The target was a phage tail protein from Luteibacter.

Target sequence: MPLLTKDQILSADRKKSKDVKVPEWGGSVRLQELSASDRDLWESEQITVSPDGSGAKFNPKHARARLIVRSLVDENGRRLFSDDEVAAVGSLSASTAQKLFNEARKLNAISNEDIKELEGNSDAGPSDGDSSTSASASA

Starting binder: GKEELKRLQKESILKAFRIFINAFYDGLKDPEFRKEAYKGGSAENFDRVAQQMFKKTLKKEFKKLRKKLAQ

Structure prediction before any mutation:
């Protein structure tokens, strides 16, 4: 198969999307898969890493709203809300916000299948890990 | 060395986060777990339960990293 060019990659990339019925609002909304950079941003915002890198804390504040803000799009795939509007999305009803958050998690492969892959890599053992074992860590 | 360890630790933290976020928010569908998380109607208790679950998950992922590095 031939290698894709830069322009072919950028034009061929399609983010997955799903329309979700919200009868309590009288319509539907479209959720779209995050870009790689928005996914990285969302993940990094939820975590505070200790200065020495040996620990972390989860920051639950606005976690659902930030994912929803970045996932809601119009019919052309353009975001409906900017990152400055997290508080507005955070004021939505808890039940509707939970529904949208769960659907956005599924779209972004934060799912049982994603967990299974990560755990499987750990259980698959050391074959690649032996070749990359760091000398700086103690057992 | 030191930079590689920090990179591997960060990878373990992100993996722990992904496992935790699914387990915690899927767990809120269970009435018993939801009752524990929302006990007392306080944001402090919700945060405490989330933090405990994240830290437990992170501990497991760091244990796996230490075993991998010992091989």
């Amino acid at each position: 198969m031939p290698l894709l060019t830069k322009d072919q990659i950028l034009s061929a990339d399609r983010k997955k999307s799903k329309d979700v019925k919200v009868p309590e609002w009288g319509g539907s909304v479209r959720l779209q898969e995050l870009s790689a950079s928005d996914r990285d941003l969302w993940e990094s915002e939820q975590i505070t890493v200790s200065p020495d890198g040996s620990g972390a804390k989860f920051n639950p504040k606005h976690a659902r709203a930030r994912l929803i803000v970045r996932s809601l799009v119009d019919e052309n795939g353009r975001r409906l809300f900017s990152d400055d509007e997290v508080a507005a999305v955070g004021s939505l009803s808890a039940s509707t916000a939970q529904k949208l958050f769960n659907e956005a998690r599924k779209l972004n492969a934060i799912s049982n299948e994603d967990i299974k892959e990560l755990e499987g890599n750990s259980d698959a053992g050391p074959s690649d890990g032996d070749s990359s074992t760091s000398a700086s860590a103690s057992a | 060395g030191k930079e590689e360890l920090k990179r591997l630790q960060k990878e373990s933290i992100l993996k722990a986060f992904r496992i935790f976020i699914n387990a915690f928010y899927d767990g809120l569908k269970d009435p018993e777990f939801r009752k524990e998380a929302y006990k007392g109607g306080s944001a402090e208790n919700f945060d405490r339960v989330a933090q405990q679950m994240f830290k437990k998950t992170l501990k497991k992922e760091f244990k796996k990293l230490r075993k991998k590095l010992a091989q």

All structures and binding effects here were computed predictions, not experimental measurements.

## Step 1

With Q51L+K55P, the binder was predicted to bind the target far less avidly, and the starting design remained the parent sequence. No reliable pose emerged. Binder Q51 had hydrogen-bonded to the backbone of target F58, which a leucine side chain cannot do. Binder K55 had no stable contact, but proline there may have disrupted helix 3.

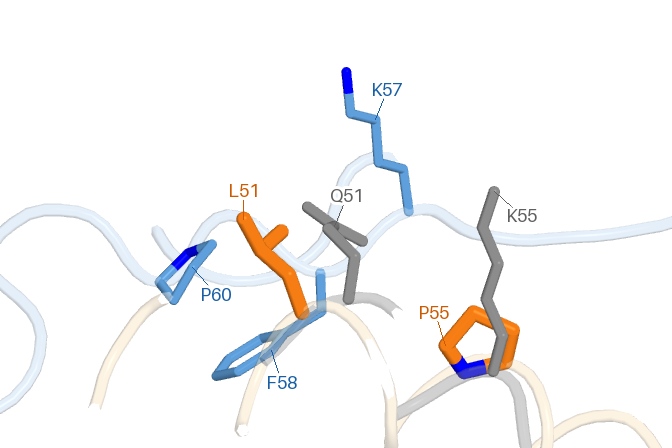
Q51L+K55P near target K57, F58 and P60, with old side chains gray, new ones orange and target residues blue. In every panel, a dashed line is a polar contact in that particular model; some don't hold up in repeat predictions, and the text doesn't count them.

## Step 2

R18Q+Y38I was tried; modelled binding dropped, and the pair was discarded. In binder helix 1, R18 had formed a salt bridge with target E43 while lying near the like-charged R39. Neutral glutamine only grazed target E43 and I110, so losing the bridge may have outweighed any relief from repulsion. In helix 2, Y38I lost a faint contact with target R64.

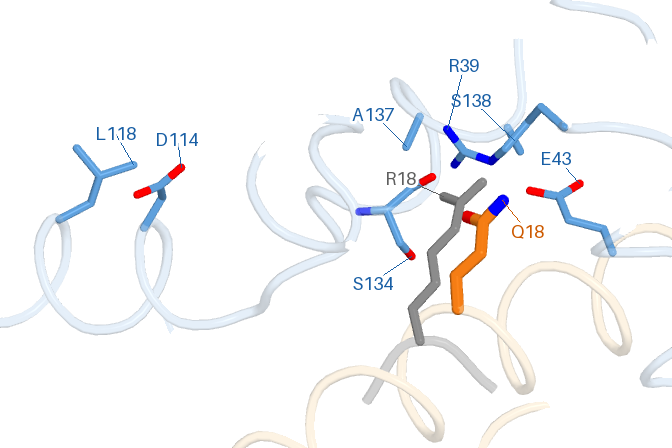
R18Q with nearby target residues, including R39, E43 and D114.

## Step 3

K55Q+L58V yielded a tighter predicted binder, which became the parent sequence. The pose shifted, and in binder helix 3, Q55 hydrogen-bonded to the backbone of target A56, where lysine had made no lasting contact. The smaller V58 gave up leucine's packing against target G55 and A56. The new bond plausibly helped, although the replacements were not separated.

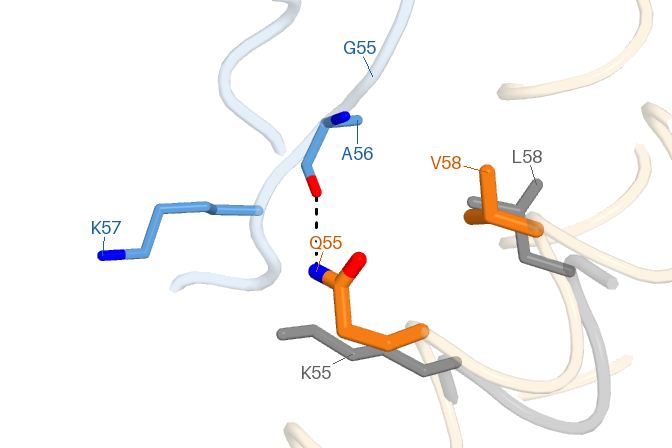
K55Q+L58V beside target G55, A56 and K57.

## Step 4

The I21L+F33M variant bound far worse in the prediction and was dropped. Binder I21, in helix 1, had packed against target W42, F58 and F101; leucine kept only W42. Position 33, in helix 2, stayed off the interface. The shifted pose added contacts through binder I13 and N22, but isoleucine's shape probably fitted the aromatic patch better.

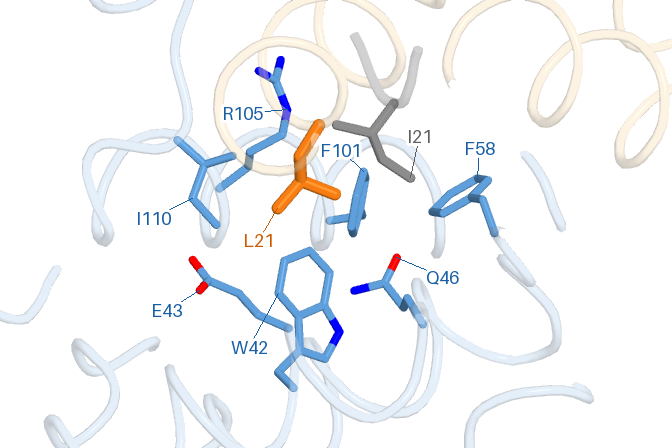
I21L among target residues including W42, F58 and F101.

## Step 5

When K29I+Q55V was made, predicted binding was poorer, so the parent sequence stood. Binder position 29 had no stable contact either way. Valine at 55 could not keep the hydrogen bond to the backbone of target A56 and merely brushed that residue, supporting the idea that glutamine's amide was useful there.

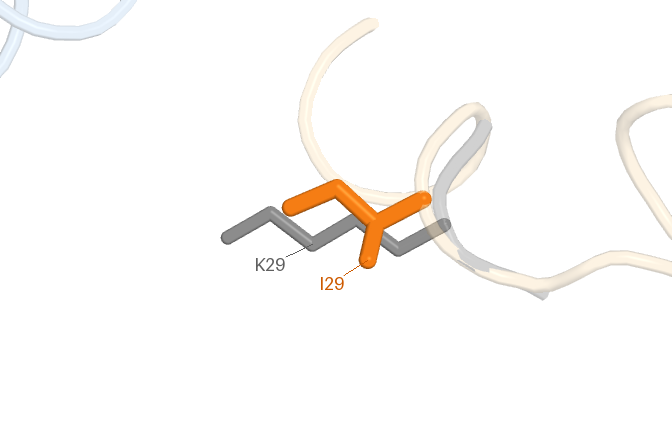
K29I, with the old binder laid onto the new pose and no target residue close enough to draw.

## Step 6

Bearing D30E, the binder bound with about the same computed strength, and the replacement was not kept. This binder loop position made no persistent target contact as either acid. The pose moved, but a longer side chain with the same charge apparently offered nothing new.

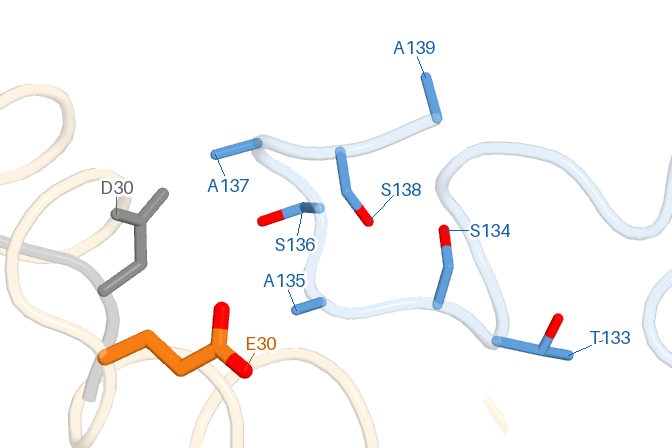
D30E with target residues T133 through A139.

## Step 7

With R34K+D47V, the binder was expected to bind less avidly, and both replacements were dropped. Binder position 34, in helix 2, remained out of contact, and V47, in helix 3, packed against target P60 as aspartate had. The pose shifted, but the contacts did not explain the decline.

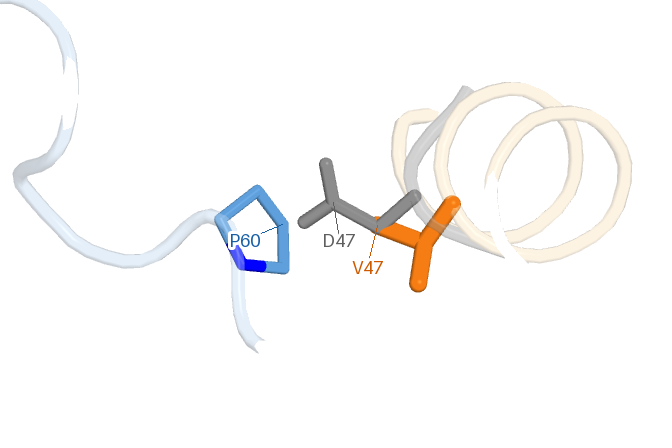
D47V beside target P60.

## Step 8

I21T+D47P was tried; binding fell in the model, leaving the parent sequence unchanged. The smaller, polar threonine at binder position 21 kept target F58 but lost W42 and F101, and proline at 47 lost target P60. As the pose moved, binder F17 also left target W42, while binder I13, F24 and Y25 found new packing. Reduced nonpolar coverage at 21 and proline in helix 3 were both plausible costs.

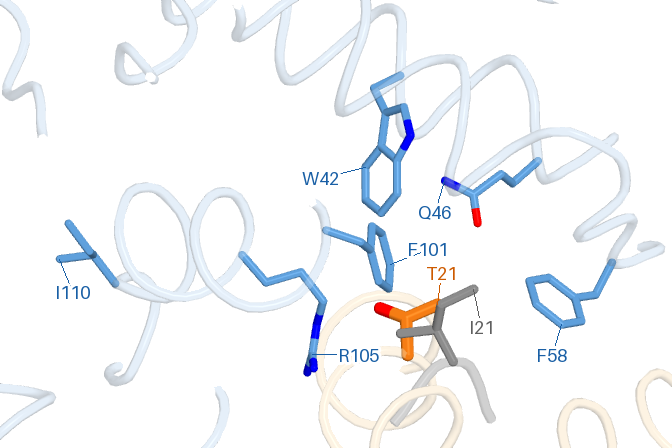
I21T among target residues including W42, F58 and F101.

## Step 9

Q51N, applied alone, yielded a tighter predicted binder and was carried forward. Asparagine kept the backbone hydrogen bond and packing at target F58, and added packing against target K57. Elsewhere, binder Y38 gained a hydrogen bond to target R64, and binder F46 packed against target P60. The shorter amide may have let helix 3 sit more snugly against the target strand.

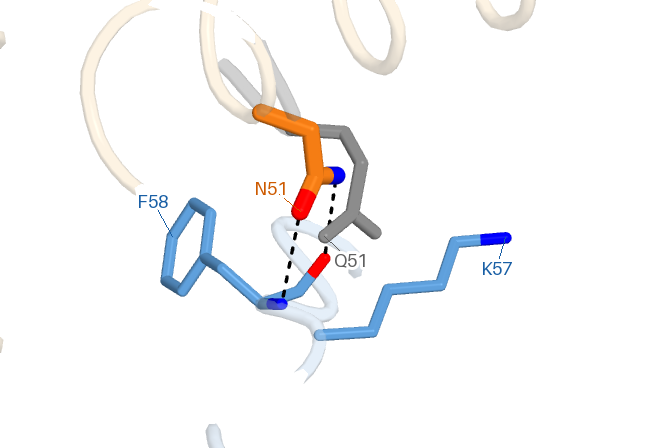
Q51N beside target K57 and F58, with the old binder laid onto the new pose.

## Step 10

The D47S+V58L variant bound about equally in the prediction and was not adopted. Binder S47 still packed against target P60, and binder L58 recovered its contacts with target G55 and A56. Unless the effects cancelled, neither the charge at 47 nor the extra packing at 58 mattered much.

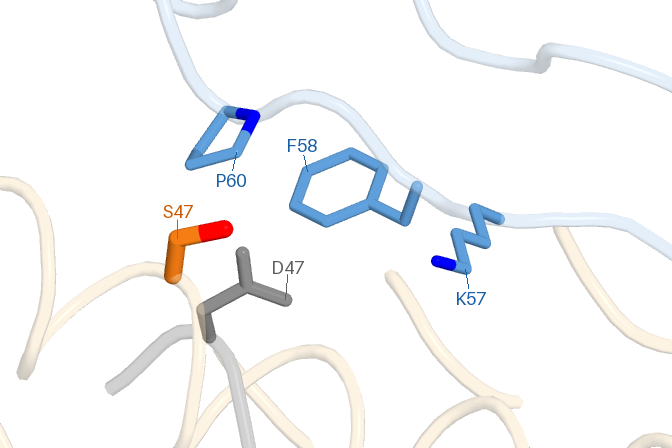
D47S near target K57, F58 and P60.

## Step 11

When F17Y+N22E was made, computed binding was much poorer, and the pair was rejected. In binder helix 1, Y17 kept phenylalanine's contacts with target E43, Q46, I47 and F58 but lost W42. Binder E22 turned a hydrogen bond with target R105 into a salt bridge, yet lost packing against target I110 and I115. Either the hydroxyl or the new charge may have been awkward beside these nonpolar surfaces.

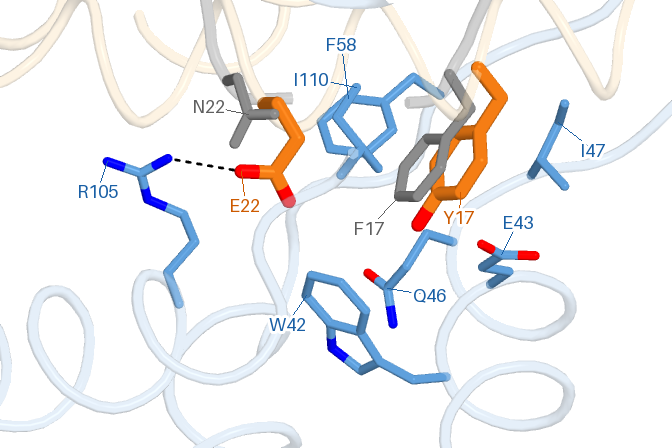
F17Y+N22E among target residues including W42, F58, R105 and I110.

## Step 12

Bearing Y25H+D26E, the binder was predicted to bind less strongly, so the parent sequence was retained. In binder helix 1, H25 still packed against target R64 and F101 and added a hydrogen bond to target Q98. Binder E26 preserved the salt bridge with target R105. The pose shifted, but these contacts gave no clear reason for the loss.

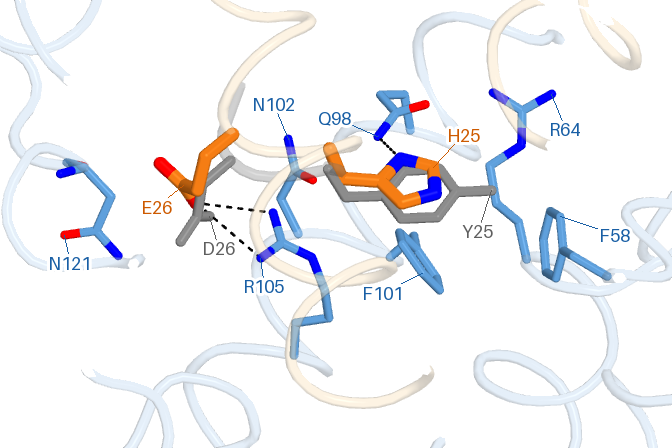
Y25H+D26E among target residues including R64, Q98, F101 and R105.

## Step 13

With G27P+F62Y, the binder was expected to bind far less avidly and was set aside. It could not be placed on the target with confidence. Binder G27 had no stable contact, but proline, which lacks a backbone NH, could have distorted helix 1. Binder F62 had rested against target S54, and the effect of adding a hydroxyl could not be judged separately.

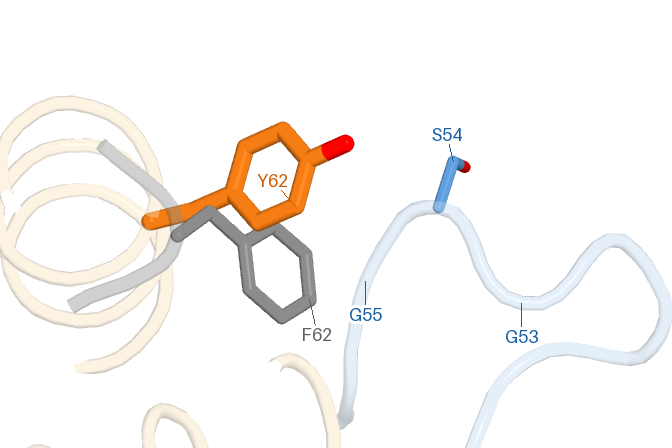
F62Y beside target G53, S54 and G55.

## Step 14

R18P+K60Y was tried; modelled binding dropped sharply, and neither replacement was kept. Proline at binder position 18 lost the packing and salt bridge with target E43, while K60Y lost a marginal contact with target S122. Despite some new contacts, binder K6, Q9 and I13 lost packing against target D52, G53 and V49, respectively. This was consistent with proline disturbing helix 1.

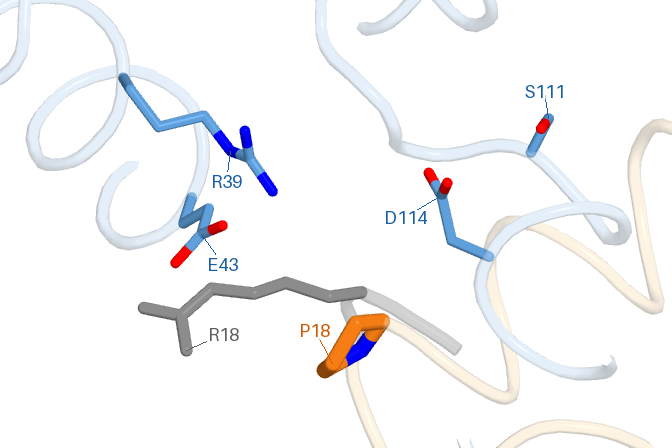
R18P near target R39, E43, S111 and D114.

## Step 15

R18D+T57I yielded a tighter binder in the prediction and became the parent sequence. Reversing the charge at binder position 18 swapped its partners: aspartate formed a salt bridge with target R39 and now lay near the like-charged E43. In the shifted pose, binder L14 packed against target E43, and binder I21 against target W42 and R105. Pairing with R39 may have seated helix 1 better, although binder I57, which made no stable target contact, could have helped indirectly.

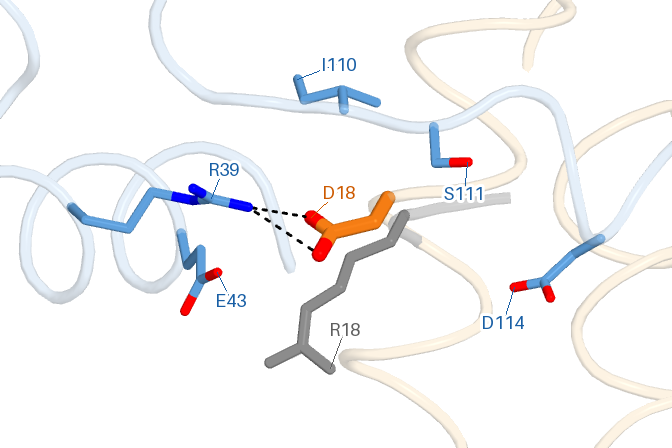
R18D among target residues including R39 and E43.

## Step 16

The F46W+A50Q variant bound far worse, by prediction, and was discarded. In binder helix 3, tryptophan lost phenylalanine's packing against target P60, while Q50 still touched target F58. The pose moved, taking binder K56 off target T133 and binder K29 away from the like-charged target R105. Either larger side chain may have crowded this part of the interface.

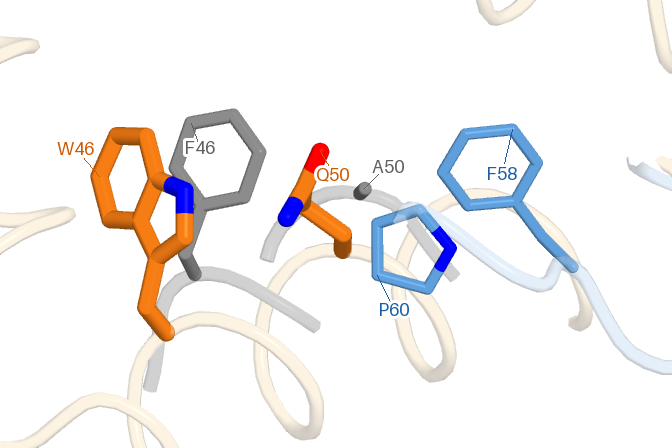
F46W+A50Q beside target F58 and P60.

## The resulting binder

The best design came from step 15 and carried R18D+Q51N+K55Q+T57I+L58V. It was predicted to bind far better than the starting binder, with a confidently modelled interface.

Final sequence: GKEELKRLQKESILKAFDIFINAFYDGLKDPEFRKEAYKGGSAENFDRVANQMFQKIVKKEFKKLRKKLAQ

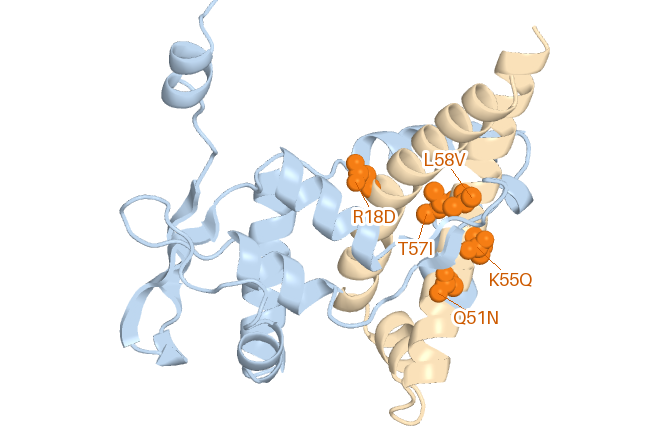
The final complex, with the target pale blue, the binder pale orange and side chains that differ from the start as orange spheres.

## What the predictions favored

The predictions favored a nonpolar core around target W42 and F58. Binder F17 and I21 touched both, while binder F20, A50 and F54 also packed against F58. Along the adjoining target strand, they favored amides able to hydrogen-bond to the backbone: binder N51 to target F58, and binder Q55 to target A56. Only Q51N was shown to improve predicted binding on its own.

Around that core, the best model paired binder D18 with target R39, and binder N22 and D26 with target R105. Binder Y25 lay against target R64 and F101, and binder F46 against target P60. Binder position 30 tolerated either acid, and position 58 appeared to accept valine or leucine.

The predictions argued against proline within the binder helices, leucine or threonine at 21, nonpolar residues at 51 or 55, added polarity at 17 and 22, and extra bulk at 46 and 50. These warnings all came from paired replacements, so the blame on any one position remained an inference.